Biochemist: Our target is a MoaD/ThiS family protein from Nitrospira, possibly one domain of it, and the binder is a nanobody. It covers a patch of exposed strands flanked by loops: greasy side chains in the middle, lysines and an arginine around them, and a phenylalanine in a glycine-rich loop. Both chains are numbered sequentially from their first residue.
Target sequence: MVTIELLGQLQTVDGERDVAVELTAPVSVRQVIQRQGIQLRHLLQLIREKKVLVTINKKIASDDSLVHDGDAIRLVGHDGFGGSGLGPTHS
Starting nanobody: QVQLVESGGGLVQAGGSLRLSCAASRRTFDIVEMAWFRQAPGKEREFVAKINWIDGSTTYGDSVKGRFTISRDKGKNTVYLQMDSLKPEDTAVYYCAANIYDPDLGFNPIKKYWGQGTQVTVSS

Predicted complex (target, then binder):
């Protein structure tokens, strides 16, 4: 059993923050997310935008890191630091 | 507690160069991203550059693209800002910032830290 915990305001489409996944062979974090279909598919874009930190067993990893049976995945949403689009920000 | 310590600021003539450094002082947490911001007198704080600590990818503010280079030394927990072709408009206090992951912080395990700032003055 692999667990996925969603943090930093990330949720499934149904508003859940915990997902359990059956795994028969090692696959990437990206593939684990893809296999959850509509519930997690929105996270793939956020990962490409660097708005999600991927961890496996409390250690920083990436979306192409391999996941093994028994692993605990945490996906942490964060805005990061802004780019050139910060001009209109007010206190 | 993480502390960010900037150095390398000073006075330089237009067209000159400076290199800023910022070291993170704590050992138990993982850096996610580091960045430089600046604030000139009478202006809002402005994004300058950031570097993703994991893959090294960089992003620059429009006003500094092609002139400034951000880099990191992961072994020293240090980010650098190489500033070339400096203009009087680059005069500001430069702040180092970091997003740091602590797995024990619960629901929001990434915390943002700021340095005290270092003055850069570019004379014409």
């Amino acid at each position: 059993m692999v667990t996925i915990e969603l943090l930093g305001q990330l949720q499934t489409v149904d508003g859940e923050r915990d997902v359990a996944v059956e795994l028969t062979a090692p696959v990437s974090v990206r593939q684990v997310i893809q296999r959850q279909g509509i519930q997690l598919r929105h996270l793939l874009q956020l990962i490409r935008e660097k708005k999600v930190l991927v961890t496996i067993n409390k250690k920083i990893a990436s979306d192409d890191s391999l996941v093994h049976d028994g692993d605990a995945i945490r996906l942490v949403g964060h805005d990061g630091f802004g780019g050139s689009g910060l001009g209109p920000t007010h206190s | 507690q993480v502390q960010l310590v900037e150095s390398g600021g000073g006075l330089v003539q237009a067209g000159g160069s400076l290199r800023l450094s910022c070291a993170a002082s704590r050992r138990t947490f993982d850096i996610v991203e580091m960045a430089w911001f600046r604030q000139a007198p009478g202006k809002e704080r402005e994004f300058v550059a950031k570097i993703n600590w994991i893959d090294g990818s960089t992003t620059y503010g429009d006003s500094v693209k092609g002139r400034f280079t951000i880099s990191r030394d992961k072994g020293k927990n240090t980010v650098y800002l190489q500033m070339d072709s400096l203009k009087p408009e680059d005069t500001a206090v430069y702040y180092c910032a970091a997003n740091i992951y602590d797995p024990d912080l619960g629901f929001n395990p990434i915390k943002k830290y700021w340095g005290q700032g270092t003055q850069v003055t570019v004379s014409s």
What holds the two together at the start?

Structural biologist: CDR3 does most of the work. Its Tyr101, Pro109 and Ile110 cover the target's Leu7, Leu53, Thr55, Ile60 and Val76, while Ala35, Ala97 and Glu33 gather around the target's Phe81. The binder's Asp55 forms a salt bridge with the target's Lys50. Everything here is computed, structures and outcomes alike: a structure prediction model's view of the interface, with no assay behind it, decides each label.

Biochemist: The first step is V32N/I110N. Val32, in CDR1, packs against the target's Leu53, and Ile110, in CDR3, against its Leu53, Val76 and His78. What do two asparagines do there?

Structural biologist: The predicted effect is strongly negative, so the starting design remains the current lead. The model no longer settles on a reliable placement, so there are no new contacts to read. Polar amides probably suit this greasy patch poorly, though the pair can't be separated.

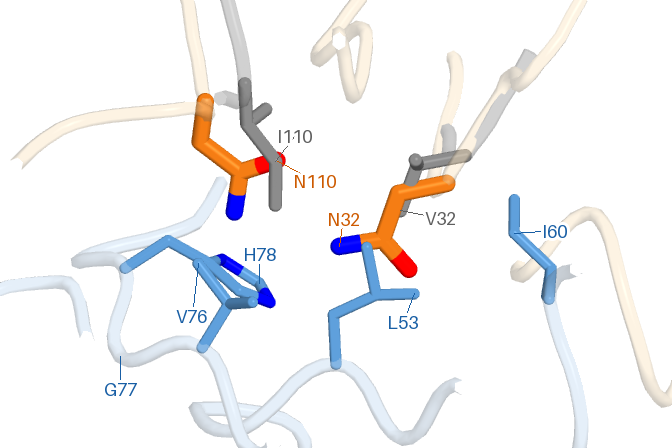
Close-up of V32N and I110N, with the old side chains in gray, the new ones in orange and the target's Leu53, Ile60, Val76, Gly77 and His78 in blue. In every panel, a dashed line is a polar contact in that particular model; a bond that most other predictions lack is treated as absent in the text.

Biochemist: Next is Y101R/D104E, both in CDR3. Tyr101 lies on the target's Leu53, Thr55 and Ile60; Asp104 only grazes its Lys58.

Structural biologist: Again the predicted effect is strongly negative, and the lead is unchanged. No trustworthy pose comes out. Arginine has no aromatic ring and brings positive charge close to the target's lysines, which may be the trouble.

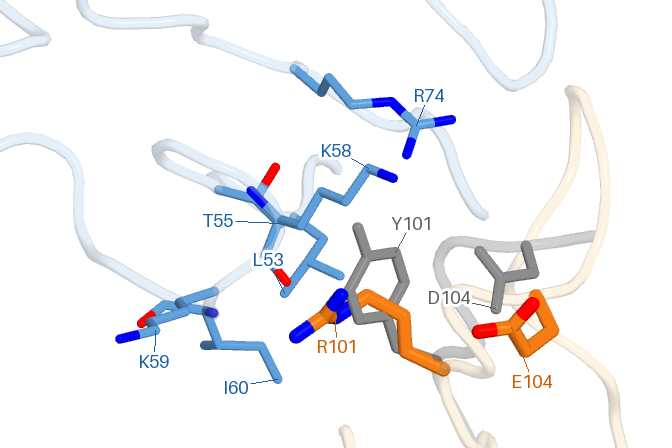
Close-up of Y101R and D104E, laid onto the earlier design's pose, with the target's Leu53, Thr55, Lys58, Lys59, Ile60 and Arg74.

Biochemist: Now E33R/K112D. Glu33, in CDR1, packs on the target's Phe81 and its side chain hydrogen-bonds to that residue's backbone. Lys112, in CDR3, also packs on Phe81. Both charges flip.

Structural biologist: The predicted effect is neutral, and the current lead stays. Arg33 still packs on Phe81, and its side chain now hydrogen-bonds to the target's His78 and to the backbone of the target's Lys50. Asp112 hydrogen-bonds to the backbone of Gly82, and Tyr101 picks up Lys58. In exchange, the binder's own Lys50 loses its packing and hydrogen bond at Phe81. Gains and losses may roughly cancel.

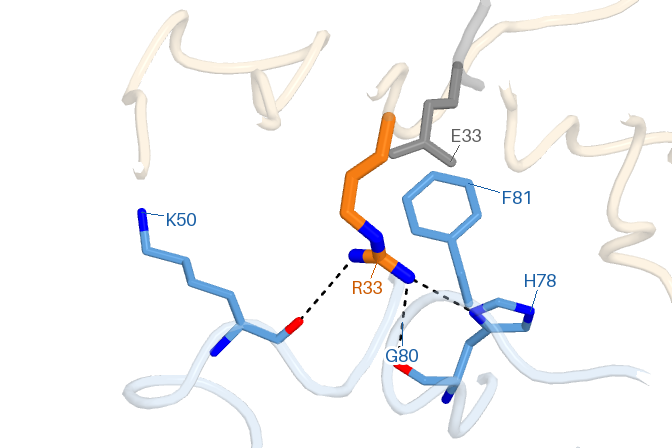
Close-up of E33R, with the target's Lys50, His78, Gly80 and Phe81.

Biochemist: I54V/N108T follows. Ile54, in CDR2, packs on the target's Ile60, while Asn108, in CDR3, has only a marginal contact with Gly8.

Structural biologist: No real change: the predicted effect is neutral, and neither mutation is kept. The pose shifts, Val54 is left with a faint contact to Ile60, and Thr108 has no lasting one. Valine is a slightly smaller greasy residue, so a mild result is unsurprising.

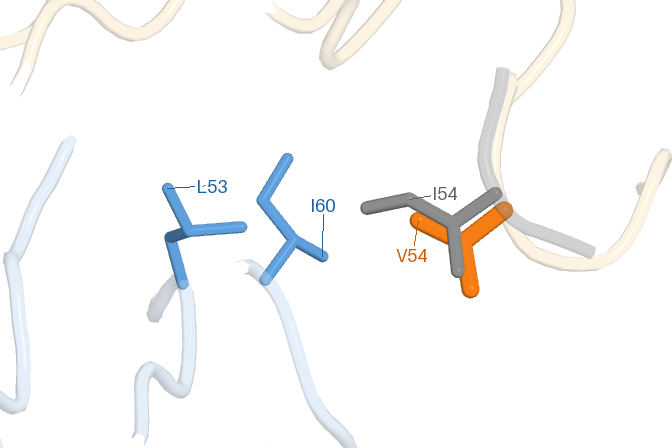
Close-up of I54V, with the target's Leu53 and Ile60.

Biochemist: Then N99R/Y101I, both in CDR3. Asn99 packs on the target's Phe81, and Tyr101 sits where we left it, on Leu53, Thr55 and Ile60.

Structural biologist: Strongly negative is the predicted effect, and the lead holds. The model can't place this variant with confidence. Isoleucine is greasy but has neither ring nor hydroxyl, so hydrophobicity alone may not replace tyrosine; the arginine could also contribute.

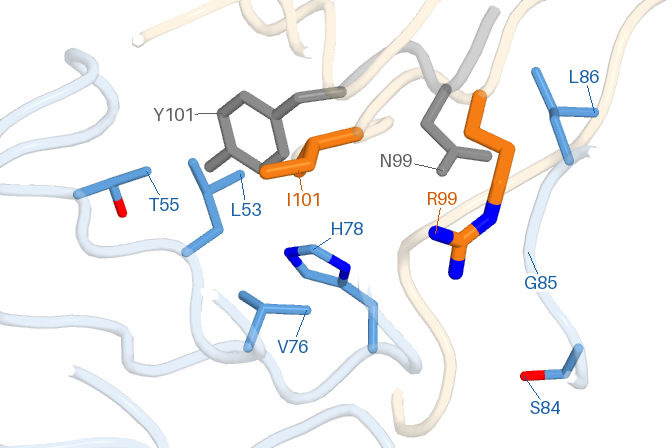
Close-up of N99R and Y101I, with the target's Leu53, Thr55, Val76, His78, Ser84, Gly85 and Leu86.

Biochemist: A triple next: F29S/S57E/G106K. Phe29, in CDR1, has no steady contact. Ser57, in CDR2, hydrogen-bonds to the target's Lys50. Gly106, in CDR3, grazes Leu7.

Structural biologist: Here the predicted effect is positive, and all three mutations carry forward into a new current lead. Glu57 forms a salt bridge with the target's Lys50, a natural match of opposite charges. Ser29 and Lys106 make only marginal contacts. Tyr101 gains a hydrogen bond to Arg74, while Asp30 loses its packing on Ile60. The salt bridge is the clearest gain, but nothing isolates it.

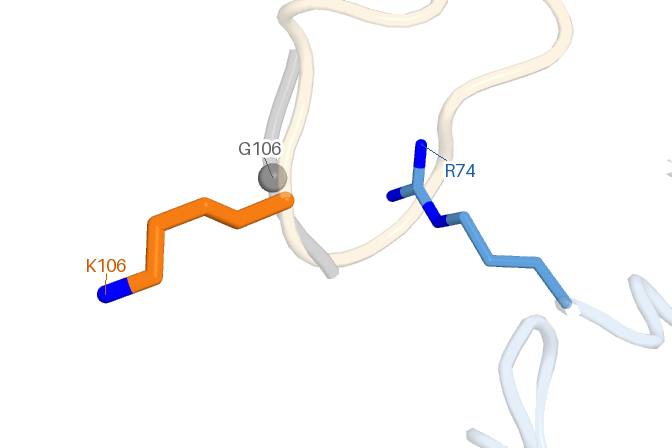
Close-up of G106K, with the target's Arg74.

Biochemist: From that lead, V32Y/A98S/Y101D. Val32 packs on Leu53, Ala98 in CDR3 only brushes Phe81, and Tyr101 covers Leu53, Thr55 and Ile60 while hydrogen-bonding to Arg74.

Structural biologist: The predicted effect is strongly negative; the lead is unchanged. Tyr32 actually adds contacts, packing on Leu53 and His78 and hydrogen-bonding to the latter, and Ser98 behaves like the alanine. Asp101 gains a salt bridge with Arg74 but keeps only Leu53 of its packing, and Pro103 loses its backbone hydrogen bond to Arg74. One new charge pair probably doesn't repay the lost aromatic cover.

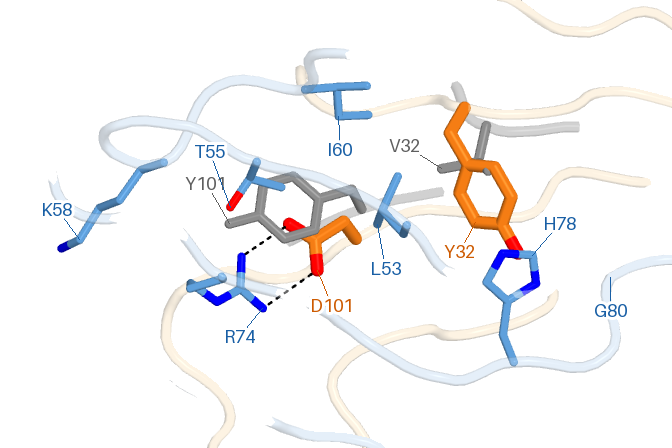
Close-up of V32Y and Y101D, with the target's Leu53, Thr55, Lys58, Ile60, Arg74, His78 and Gly80.

Biochemist: Y101W/L105W keeps an aromatic at 101. The tyrosine has the packing and Arg74 hydrogen bond just described; Leu105, in CDR3, offers its backbone to Arg74 in another hydrogen bond.

Structural biologist: This time the predicted effect is negative, though less severely, and the lead stays. Trp101 spreads over Leu53, Thr55, Lys58, Lys59 and Ile60, and Lys112 gains a hydrogen bond to the backbone of Gly80. But both hydrogen bonds to Arg74 disappear, and Trp105 finds no steady partner. Wider packing perhaps can't make up for the lost polar contacts.

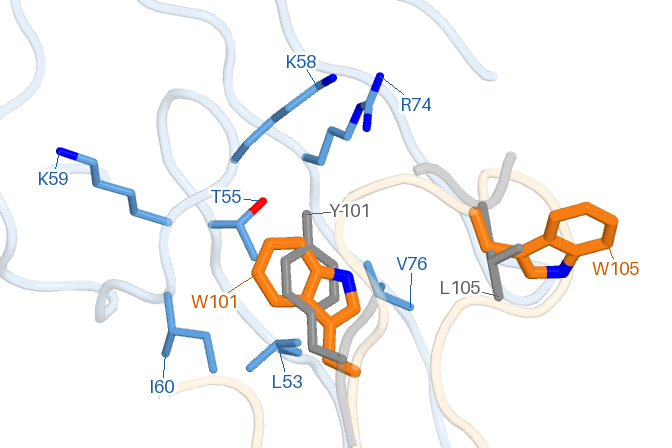
Close-up of Y101W and L105W, with the target's Leu53, Thr55, Lys58, Lys59, Ile60, Arg74 and Val76.

Biochemist: What about F107L/K112N, in CDR3? The Phe107 side chain grazes Leu7 and Gly8, and Lys112 packs on Phe81.

Structural biologist: The predicted effect is neutral, so the lead is kept as it is. Leu107 makes the same faint contacts, Asn112 makes none that last, and Asp30 returns to Ile60. Neither side chain seems to carry much of the interface.

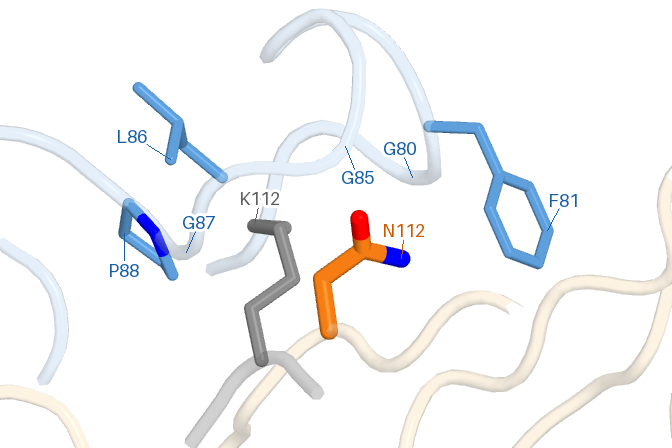
Close-up of K112N, with the target's Gly80, Phe81, Gly85, Leu86, Gly87 and Pro88.

Biochemist: E57V/Y101S/K112F removes the Glu57 salt bridge with the target's Lys50, the Tyr101 contacts with Leu53, Thr55, Ile60 and Arg74, and the Lys112 packing on Phe81.

Structural biologist: A strongly negative predicted effect, with no dependable pose and no change of lead. Serine is too small to cover what tyrosine covers, and valine can't pair with a lysine's charge. Either loss could matter; the step doesn't say which.

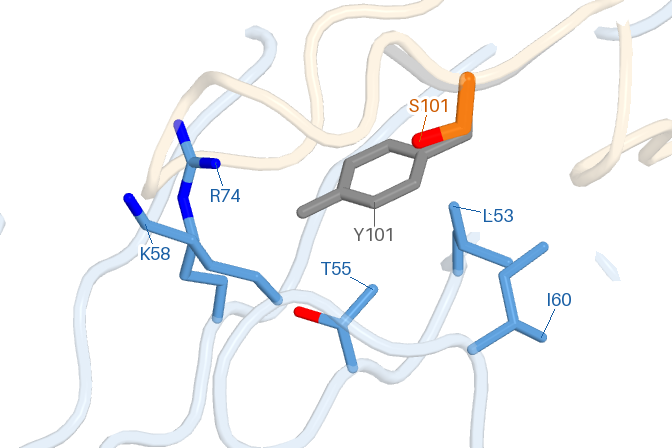
Close-up of Y101S, laid onto the earlier design's pose, with the target's Leu53, Thr55, Lys58, Ile60 and Arg74.

Biochemist: Positions 107 and 112 return as F107E/K112D. The old contacts are those faint touches on Leu7 and Gly8, and the packing on Phe81.

Structural biologist: The predicted effect is positive, and both mutations join the current lead. Yet Glu107 touches Leu7 and Gly8 as faintly as phenylalanine did, and Asp112 has no steady contact. The contacts don't explain the gain.

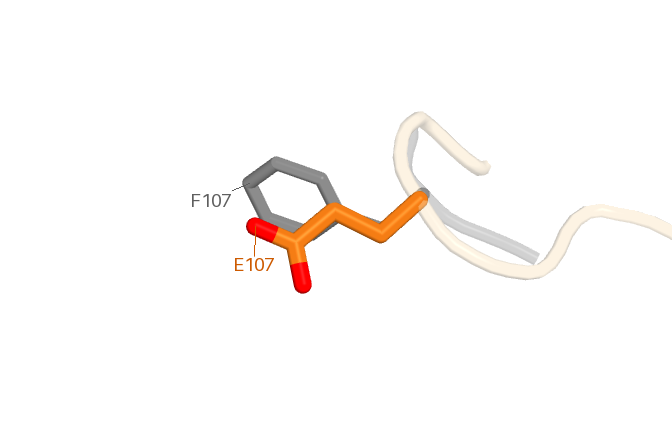
Close-up of F107E, with no target residue close enough to be drawn.

Biochemist: Now P109G/I110S, at the greasy end of CDR3. Pro109 packs on Leu7 and Val76; Ile110 on Leu53, Val76 and His78.

Structural biologist: Strongly negative, by prediction, and the lead stands. The pose shifts: Gly109 barely reaches Leu53 and Val76, and Ser110 holds nothing. Tyr101 moves onto Lys58 and, like the Leu105 backbone, drops its hydrogen bond to Arg74. Asp112 reaches Phe81 and the framework's Trp114 reaches His90. Losing two greasy side chains likely costs more than those new contacts return.

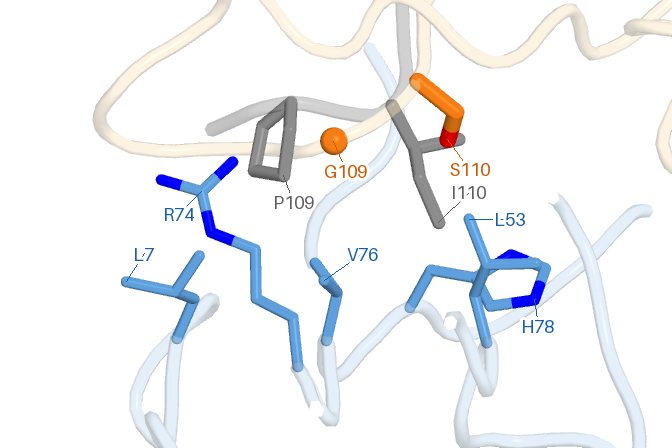
Close-up of P109G and I110S, with the target's Leu7, Leu53, Arg74, Val76 and His78.

Biochemist: D30S/A35P/A97S moves to the Phe81 side. Ala35, in CDR1, and Ala97, in CDR3, both pack on Phe81; Asp30, in CDR1, grazes Ile60.

Structural biologist: The predicted effect is strongly negative, and nothing is carried forward. Pro35 and Ser97 lose Phe81, and the pose shifts. Glu33 and the binder's Lys50 lose their hydrogen bonds to the Phe81 backbone too. Ser30 still grazes Ile60, and Trp114 lands on Gly87. Rigid, bulkier proline may disturb this snug spot, but the three changes aren't separated.

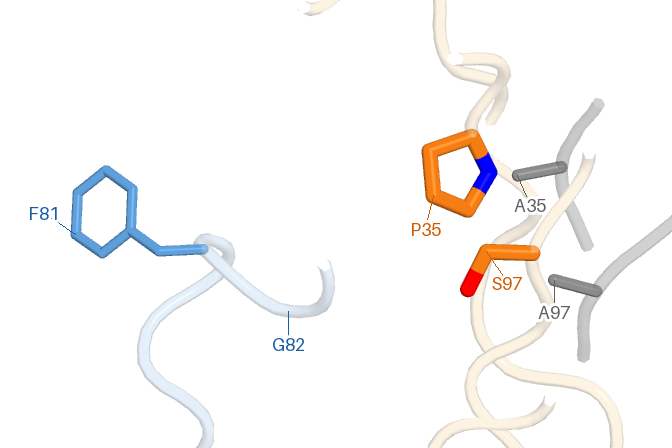
Close-up of A35P and A97S, with the target's Phe81 and Gly82.

Biochemist: S29F/I54P restores the original Phe29 and puts proline in CDR2. Ser29 grazes Ile60, and Ile54 packs on it.

Structural biologist: A plainly negative predicted effect; the lead is retained. Phe29 has no steady contact, Pro54 only a faint one with Ile60, and Asp30 packs there instead. Val54 was equally faint in a neutral step, so the contacts alone don't account for this drop.

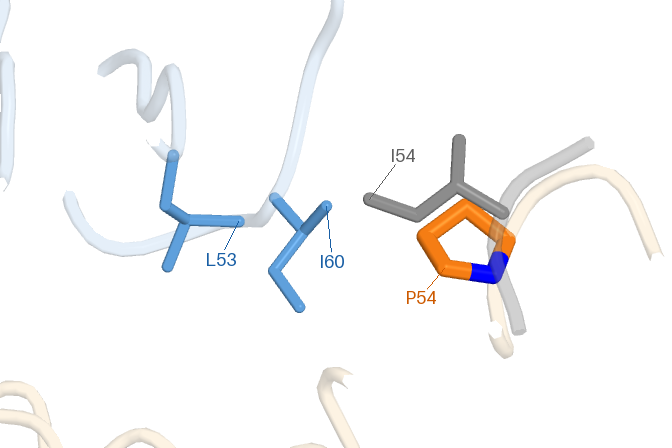
Close-up of I54P, with the target's Leu53 and Ile60.

Biochemist: A35G/Y101P/P103E is another triple. Ala35 packs on Phe81, Tyr101 has its usual contacts with Leu53, Thr55, Ile60 and Arg74, and Pro103, in CDR3, packs on Lys58 with a backbone hydrogen bond to Arg74.

Structural biologist: The predicted effect is strongly negative, the pose is unreliable, and the lead remains. Proline has no aromatic ring to replace tyrosine's, a plausible cause, though the other two changes may share it.

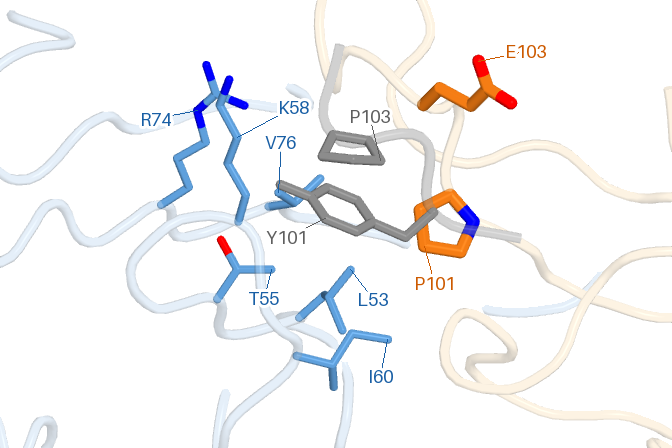
Close-up of Y101P and P103E, with the target's Leu53, Thr55, Lys58, Ile60, Arg74 and Val76.

Biochemist: I54L/P103N revisits two of those positions. Ile54 packs on Ile60; Pro103 has the Lys58 and Arg74 contacts just mentioned.

Structural biologist: The predicted effect is positive, and both mutations enter the current lead. Leu54 packs on Ser62 instead of Ile60, while Asn103 keeps both of proline's contacts. Nothing in that exchange clearly explains the improvement.

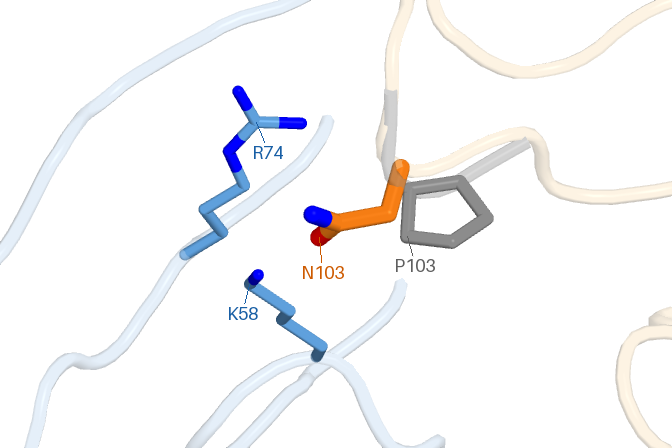
Close-up of P103N, with the target's Lys58 and Arg74.

Biochemist: And N99K/N103P? Asn99 packs on Phe81, and Asn103 holds Lys58 and Arg74.

Structural biologist: The predicted effect is neutral, and the lead keeps both asparagines. Lys99 packs on Gly80 and Phe81, Pro103 repeats the asparagine's contacts, and the framework's Phe47 gains Gly82. The backbone hydrogen bond between Glu107 and Gly8 is lost, which may offset the gains.

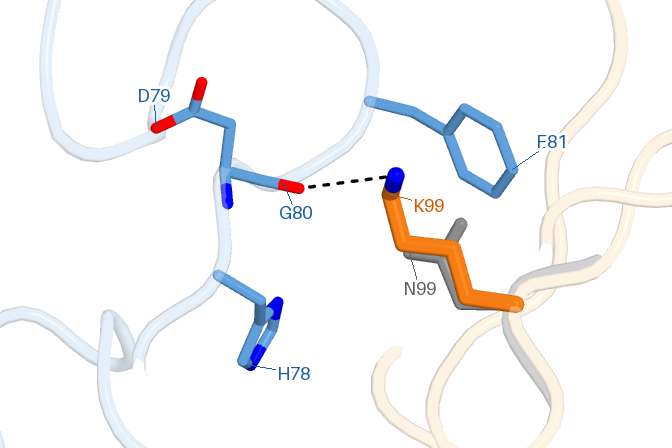
Close-up of N99K, with the target's His78, Asp79, Gly80 and Phe81.

Biochemist: So which design ends up best?

Structural biologist: The one carrying F29S, I54L, S57E, P103N, G106K, F107E and K112D. Against the start, its overall predicted effect is strongly positive, and the model places it with confidence.
Best design: QVQLVESGGGLVQAGGSLRLSCAASRRTSDIVEMAWFRQAPGKEREFVAKINWLDGETTYGDSVKGRFTISRDKGKNTVYLQMDSLKPEDTAVYYCAANIYDNDLKENPIKDYWGQGTQVTVSS

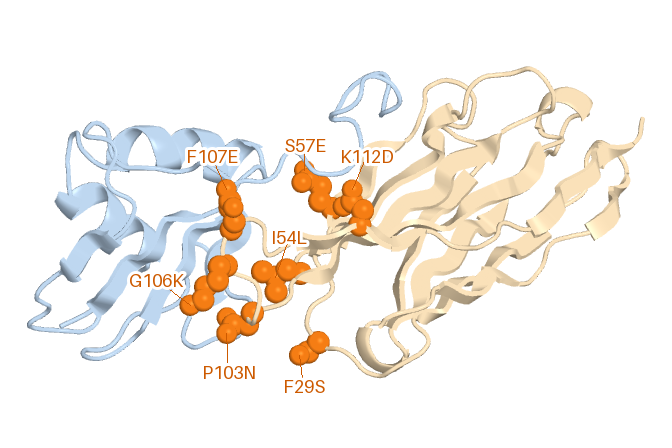
The whole final complex, with the target in pale blue, the binder in pale orange and the side chains that differ from the start as orange spheres.

Biochemist: What, then, does this target want from a binder?

Structural biologist: The predictions favor a tyrosine at 101, over Leu53, Thr55 and Ile60 and within reach of Arg74. Arginine, isoleucine, aspartate, tryptophan, serine and proline all come out worse there, though always alongside other mutations. Nearby, they favor greasy side chains: Val32, Pro109 and Ile110. Polar replacements at 110 fail twice, each time with a partner mutation.

Biochemist: And around the edges?

Structural biologist: Near Phe81, small alanines at 35 and 97 look safest, and Glu33 works, though arginine is tolerated in its place. Facing the target's Lys50, acids at 55 and 57 make sense by charge. Position 54 accepts isoleucine, valine or leucine, while proline appears only in a losing pair. Position 103 takes proline or asparagine, and 112 tolerates several polar residues; the benefit of Glu107 with Asp112 remains unexplained. Above all, avoid stripping the ring from 101 or the greasy cover from 109 and 110.